A leucine in a loop of PurS, a subunit of the purine biosynthesis enzyme phosphoribosylformylglycinamidine synthase, sits in the middle of this site, where both chains of the starting antibody Fv reach it. All structures here are computer models, and the effects on binding are predictions from scoring them, not measurements.

Target: MYKVKVYVSLKESVLDPQGSAVQHALHSMTYNEVQDVRIGKYMELTIEKSDRDLDVLVKEMCEKLLANTVIEDYRYEVEEVVAQ

Starting Fv: VH: EVKLVESGGGLVKPGGSLKLSCAASGFTINSYYMSWIRQTPEKRLEWVATIYPVSGKTYYPDSVKGRFTISKDNARNTLYLQMSSLRSGDTALYYCTRLDIAEWSTDVWGQGTTVTVSS VL: DVLMTQTPLSLPVSLGDQASISCRSSQSLLYYDGNNYLEWYLQKPGQSPKLLIYKASNRFSGVPDRFSGSGSGTDFTLKISRVEAEDLGVYYCFQTLQLPLTFGSGTKLEIK

Here is the predicted structure of the unmutated complex.
Amino acid sequence: MYKVKVYVSLKESVLDPQGSAVQHALHSMTYNEVQDVRIGKYMELTIEKSDRDLDVLVKEMCEKLLANTVIEDYRYEVEEVVAQ
Amino acid sequence: EVKLVESGGGLVKPGGSLKLSCAASGFTINSYYMSWIRQTPEKRLEWVATIYPVSGKTYYPDSVKGRFTISKDNARNTLYLQMSSLRSGDTALYYCTRLDIAEWSTDVWGQGTTVTVSS
Amino acid sequence: DVLMTQTPLSLPVSLGDQASISCRSSQSLLYYDGNNYLEWYLQKPGQSPKLLIYKASNRFSGVPDRFSGSGSGTDFTLKISRVEAEDLGVYYCFQTLQLPLTFGSGTKLEIK
């Protein structure tokens, strides 16, 4: 089994209306030291071992579904999970 | 009552420098995205620079990056655009704008200040 | 960069006509919150641009209800149900999501 952690964030060139709304709400609650808020996605995938190349598989899933590559960047980390 | 007033435009030779000012009233500029937008003689509108609320992070298109610097003085409630290495293509009417973050709308424009880059 | 293409470049009308202006973006302006981050402006001669529509379909405060915006993704339309003399000028679309922020080239609404 593989455990794949996928991190999705907005490209630096994309403004973040949701992050700005969260920042505004935090300031209205008096957390005025907050300088910036950026919102992203985190997913954990459990993937059965197969004869497919795992890196190719994960990249394909990210580019087709898990991230919107027009406005987002992604990275992932792979861990092989072994039974004890 | 919310108002933006640009000033500091003028005639400048290629390679010269000029600093534009935008005085804001009726709101605190540090709470908003503030931008400079220019209108060319051909009437095209072009984004020039943005400064983020609070953090003061700045962004520019490639056409002006390295030549223009957006800044603000929160105590004076004033936005600035420092322009250097000016070219004839920088000739335009320069507007100061505010983005309202609650509605995400560019709701306030100044009247503009004219910059002419000519020999 | 997001290219914004407006059509037509010039739109001659008679007063009382319906007018329709198109704006197309080279990339989707739809964000995960369901909003399309596109604005429409009218610039009358000698004036600064004035906001008409934000987030593709929301009329800005004080804008007459004869103005309406529609569309999603990459295709957007501004409609004026009955053109009045005060509506004459140049209309611009503007995307507010992706840097560099980009405008359409403008559509001049004028009397034929």

Numbering is sequential along each chain. Antibody residues are marked heavy or light; all others belong to PurS. That leucine is Leu15, and light Leu97 and Leu99 form backbone hydrogen bonds with it and Ser13, respectively.

## Variant 1: heavy 104, light 27

Heavy tryptophan 104 to valine comes with light glutamine 27 to tryptophan. The CDR-H3 tryptophan lies against Leu15 and Pro17, and the CDR-L1 glutamine against Val70. The pair is predicted to impair binding. No reliable bound arrangement emerges. Lost hydrophobic cover or crowding near Val70 could be responsible.

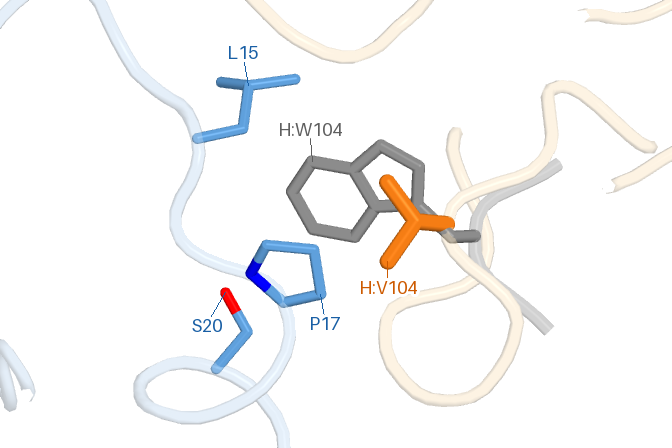
Heavy tryptophan 104 to valine near Leu15, Pro17 and Ser20, with the old side chain gray, the new one orange and target residues blue. These views use one predicted model apiece and draw its polar contacts as dashes; some don't hold up in repeat predictions, and the text doesn't count them.

## Variant 2: light 37

Light tyrosine 37 to aspartate replaces a CDR-L1 ring resting on Pro17. The change is predicted to be harmless, but is not kept. Aspartate finds no lasting partner, and light Leu97 loses Pro17. Light Tyr31 gains a hydrogen bond to the Gln18 backbone, which may compensate, while light Gln98 shifts from Ile71 to Val14.

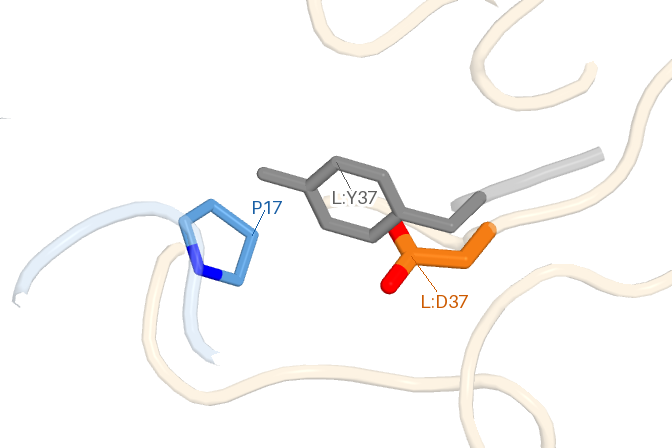
Light tyrosine 37 to aspartate, with Pro17.

## Variant 3: light 27 and 101

Light glutamine 27 to isoleucine alters the Val70 contact, and light leucine 101 to tyrosine enlarges a CDR-L3 residue that grazes Leu15. Predicted affinity falls sharply. The model cannot place the Fv with confidence. Tyrosine may crowd the central loop, or position 27 may need its flexible, polar glutamine.

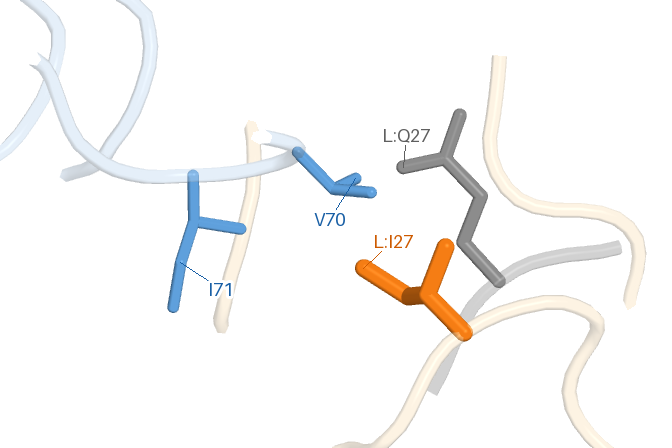
Light glutamine 27 to isoleucine, with Val70 and Ile71.

## Variant 4: heavy 59

Heavy tyrosine 59 to serine removes a CDR-H2 ring lying against Glu12. The predicted effect is positive, making this the best design so far. Serine has no steady contact with PurS, so no new interaction explains the gain. Perhaps the charged glutamate is better left open to water.

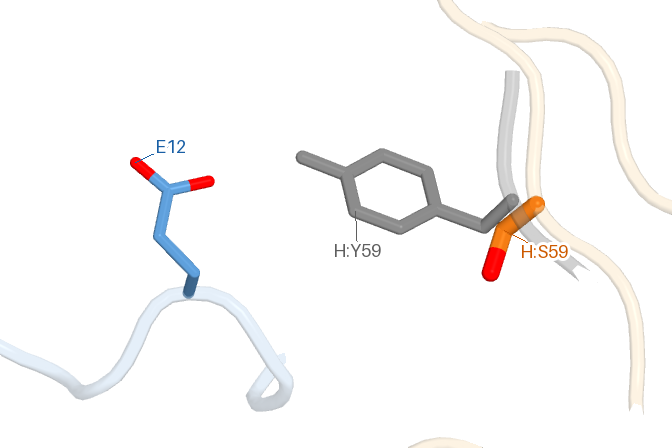
Heavy tyrosine 59 to serine, with Glu12.

## Variant 5: heavy 57

Heavy lysine 57 to arginine changes the CDR-H2 residue that forms a salt bridge with Glu12. Predicted affinity holds level, and lysine stays. Arginine hydrogen-bonds to the Glu12 backbone instead, apparently an even trade.

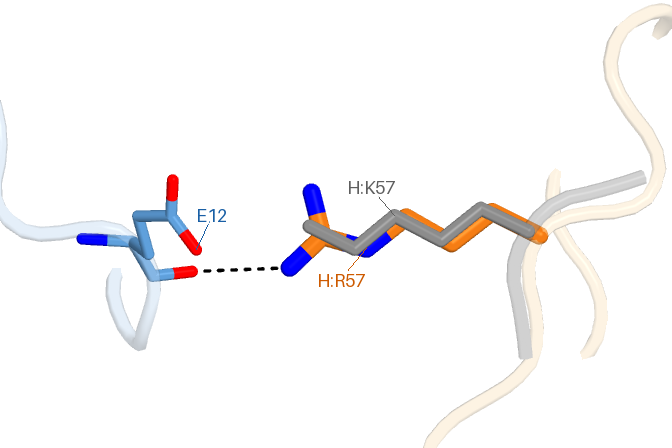
Heavy lysine 57 to arginine, with Glu12.

## Variant 6: light 97 and 101

Light leucine 97 to alanine is paired with light leucine 101 to aspartate. In CDR-L3, the first leucine touches Val14 and Pro17, while the second brushes Leu15. This variant ranks far lower. It yields no trustworthy docked structure. Trimming one hydrophobic side chain and charging another probably suits this nonpolar patch poorly, though their effects cannot be separated.

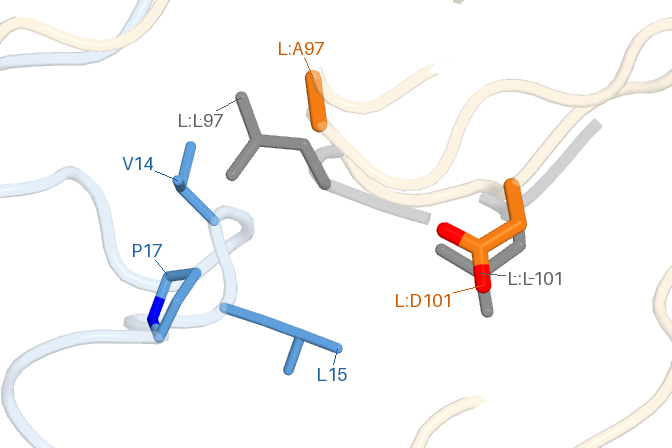
Light leucine 97 to alanine and light leucine 101 to aspartate, with Val14, Leu15 and Pro17.

## Variant 7: light 37

Light tyrosine 37 to phenylalanine takes the hydroxyl off the ring beside Pro17. The predicted effect is neutral, so tyrosine remains. Phenylalanine keeps the contact, but since aspartate is also tolerated, even the ring seems optional.

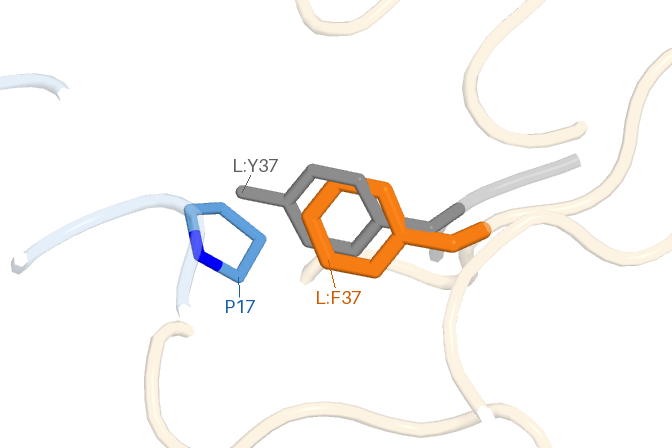
Light tyrosine 37 to phenylalanine, with Pro17.

## Variant 8: heavy 55 and 57

Heavy serine 55 to phenylalanine joins heavy lysine 57 to arginine in CDR-H2. The serine only skims Gln35, and the lysine pairs with Glu12. The combination is predicted to be harmful. Phenylalanine spreads across Asn32, Glu33, Val34 and Gln35, and arginine forms a salt bridge with Asp36. Arginine alone is neutral, so suspicion falls on the phenylalanine, which covers a mostly polar stretch, or on the pairing.

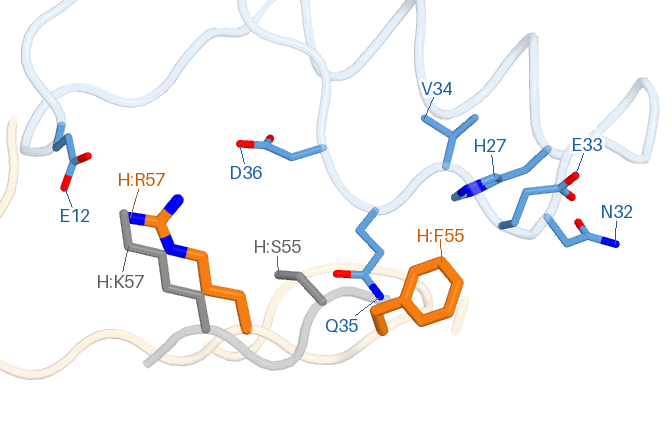
Heavy serine 55 to phenylalanine and heavy lysine 57 to arginine, with Glu12, His27 and Asn32 through Asp36.

## Variant 9: light 37

Light tyrosine 37 to aspartate removes the ring on Pro17 again, now with heavy Ser59 present. It ranks about level with the best design so far and is set aside. Aspartate again makes no stable contact. Light Tyr31 and Tyr32 gain hydrogen bonds to the Gln18 backbone and Glu72, possibly offsetting packing lost by heavy Tyr52 and light Leu97.

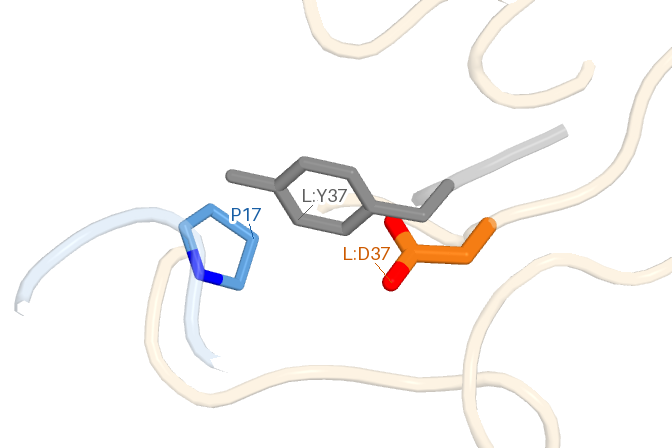
Light tyrosine 37 to aspartate, with Pro17.

## Variant 10: light 96

Light threonine 96 to glutamine lengthens a CDR-L3 residue at the fringe of Leu15. Predicted binding is essentially unchanged, and threonine stays. Glutamine is just as marginal a contact, which probably explains the indifference. Heavy Trp104 gains Ser20 while heavy Tyr52 loses Leu15.

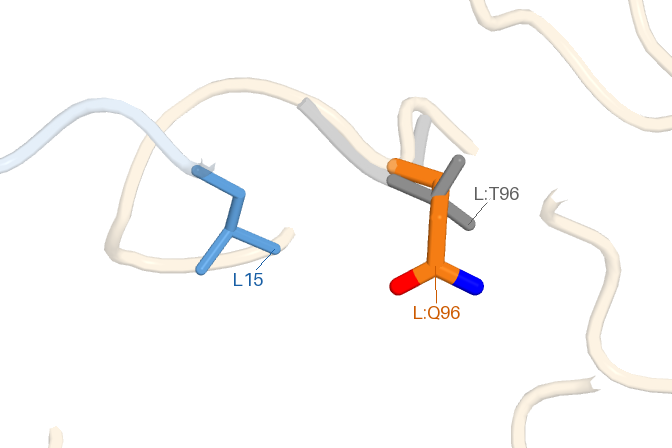
Light threonine 96 to glutamine, with Leu15.

## Variant 11: heavy 101, light 35

Heavy isoleucine 101 to tyrosine comes with light asparagine 35 to leucine. The CDR-H3 isoleucine currently sits against Ser20, and the CDR-L1 asparagine has no regular target partner. Predicted affinity rises, and both changes carry forward. Tyrosine lies against His24, leucine still makes no steady contact, and heavy Tyr33 loses its hydrogen bond to Ser20. Packing between the two rings is a plausible cause, but an indirect effect of the leucine cannot be excluded.

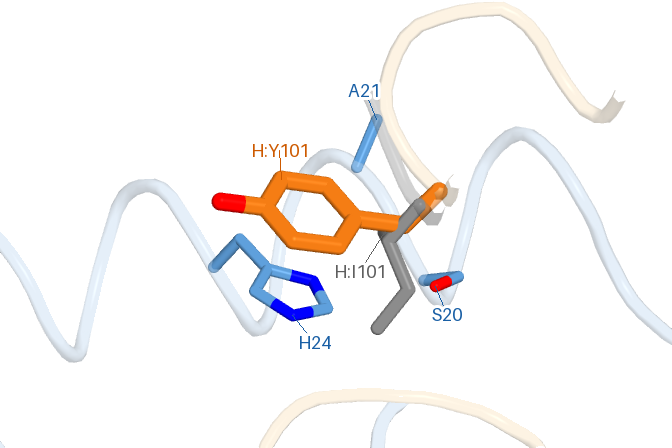
Heavy isoleucine 101 to tyrosine, with Ser20, Ala21 and His24.

## Variant 12: light 32

Light tyrosine 32 to phenylalanine alters a CDR-L1 residue that now touches Leu10, Ile39 and Glu72 and hydrogen-bonds to the Ile39 backbone. The variant ranks about the same and is not adopted. Phenylalanine settles against Gln18 and Ile39 without that bond, suggesting the bond contributes little.

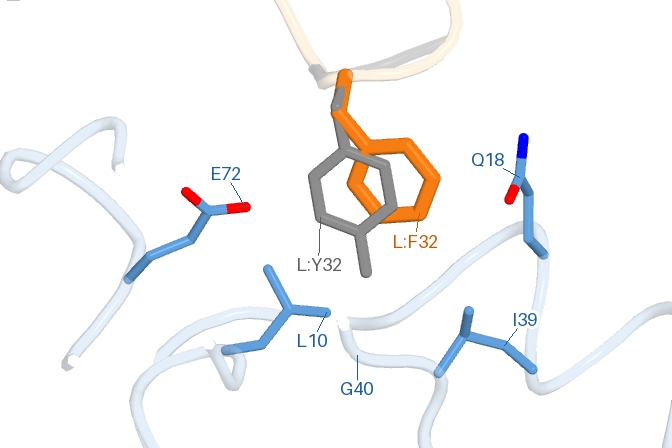
Light tyrosine 32 to phenylalanine, with Leu10, Gln18, Ile39, Gly40 and Glu72.

## Variant 13: heavy 54

Heavy valine 54 to threonine puts a hydroxyl on the CDR-H2 residue contacting His27 and Gln35. It is predicted to be harmless, and valine is retained. The similarly shaped threonine keeps both contacts and adds a hydrogen bond to Gln23, which may only repay the cost of shedding water.

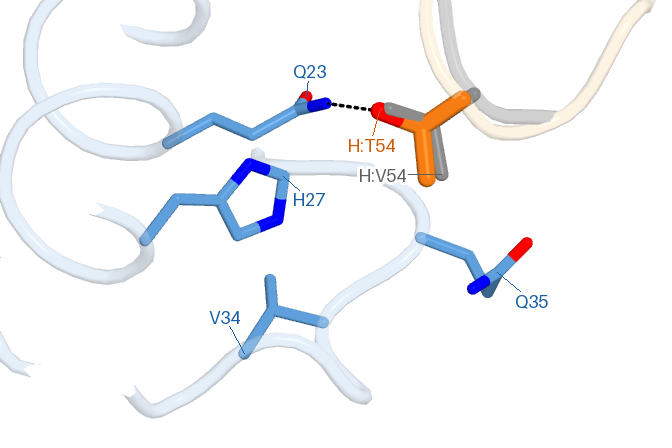
Heavy valine 54 to threonine, with Gln23, His27, Val34 and Gln35.

## Variant 14: heavy 101

Heavy tyrosine 101 to phenylalanine strips the hydroxyl from the ring on His24. Predicted affinity hardly moves, so tyrosine stays. Phenylalanine meets His24 too, implying that the hydroxyl is dispensable.

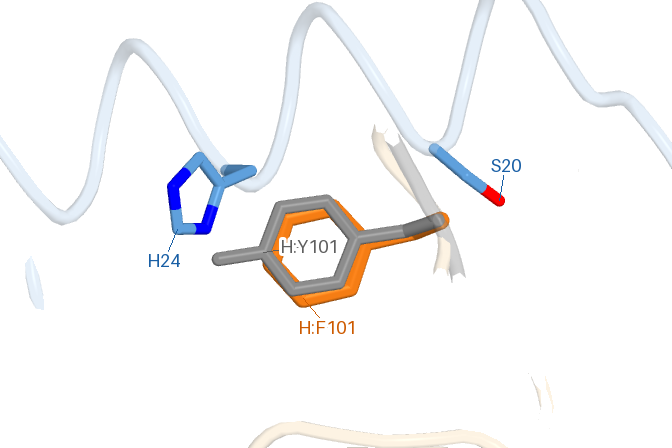
Heavy tyrosine 101 to phenylalanine, with Ser20 and His24.

## Variant 15: light 32

Light tyrosine 32 to threonine shrinks the side chain reaching Leu10, Ile39 and Glu72. The change is predicted to improve binding and joins the best design so far. Threonine only brushes Leu10, Gln18, Ile71 and Glu72, and light Leu97 loses Val14. The contacts do not explain the gain; since tyrosine and phenylalanine rank alike, either ring may be awkwardly large here.

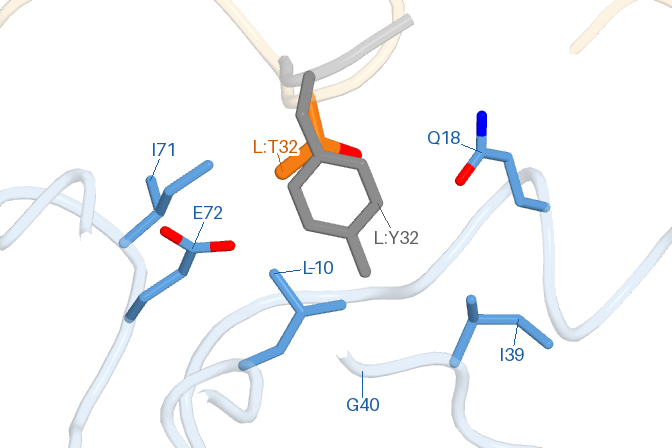
Light tyrosine 32 to threonine, with Leu10, Gln18, Ile39, Gly40, Ile71 and Glu72.

## Variant 16: heavy 33

Heavy tyrosine 33 to valine shortens a CDR-H1 residue now in only light contact with Leu15 and Ser20. The predicted effect is strongly negative, and the change is dropped. Valine has no steady target contact. Light Leu97 loses its packing against Leu15 and Pro17, and heavy Val54 loses Gln35, despite new contacts elsewhere with Val14 and Ser20. The tyrosine may brace the surrounding loops.

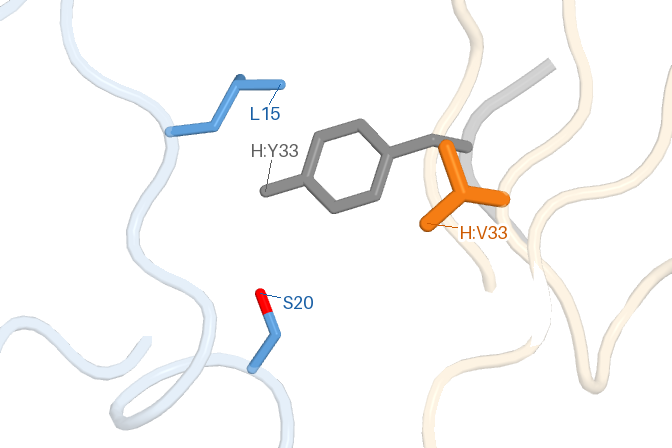
Heavy tyrosine 33 to valine, with Leu15 and Ser20.

## The resulting design

The overall best is variant 15, carrying heavy Ser59 and Tyr101 with light Thr32 and Leu35. It ranks far higher than the start, and its predicted interface is moderately confident.

Sequence: VH: EVKLVESGGGLVKPGGSLKLSCAASGFTINSYYMSWIRQTPEKRLEWVATIYPVSGKTSYPDSVKGRFTISKDNARNTLYLQMSSLRSGDTALYYCTRLDYAEWSTDVWGQGTTVTVSS VL: DVLMTQTPLSLPVSLGDQASISCRSSQSLLYTDGLNYLEWYLQKPGQSPKLLIYKASNRFSGVPDRFSGSGSGTDFTLKISRVEAEDLGVYYCFQTLQLPLTFGSGTKLEIK

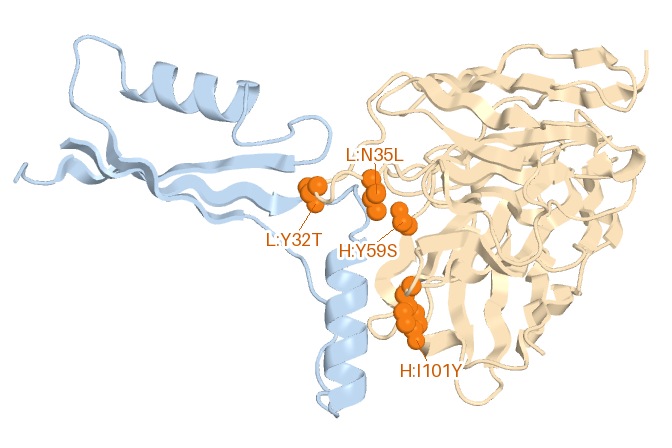
The whole final complex, with PurS pale blue, the Fv pale orange and side chains that differ from the start as orange spheres.

## What PurS wants from a binder

The predictions favor hydrophobic cover over Leu15 and Pro17, supplied by heavy Tyr52 and Trp104 and light Tyr31, Leu97 and Leu99. They favor designs that retain the CDR-L3 backbone bonds to Ser13 and Leu15, the light Tyr31 bond to Asp16, and heavy Tyr33 despite its sparse contacts. Light Gln27 and Leu101 also look worth preserving, although they, like heavy Trp104 and light Leu97, are only changed in pairs.

Around that core, the models prefer small polar residues at heavy 59 and light 32, and an aromatic at heavy 101 facing His24, tested only alongside light Leu35. Heavy 54 accepts valine or threonine, heavy 57 lysine or arginine, and light 37 a ring or aspartate. They disfavor shrinking the central side chains and, less certainly, adding charge beside Leu15 or bulk at heavy 55. Extra contacts at the polar rim do not reliably raise predicted affinity.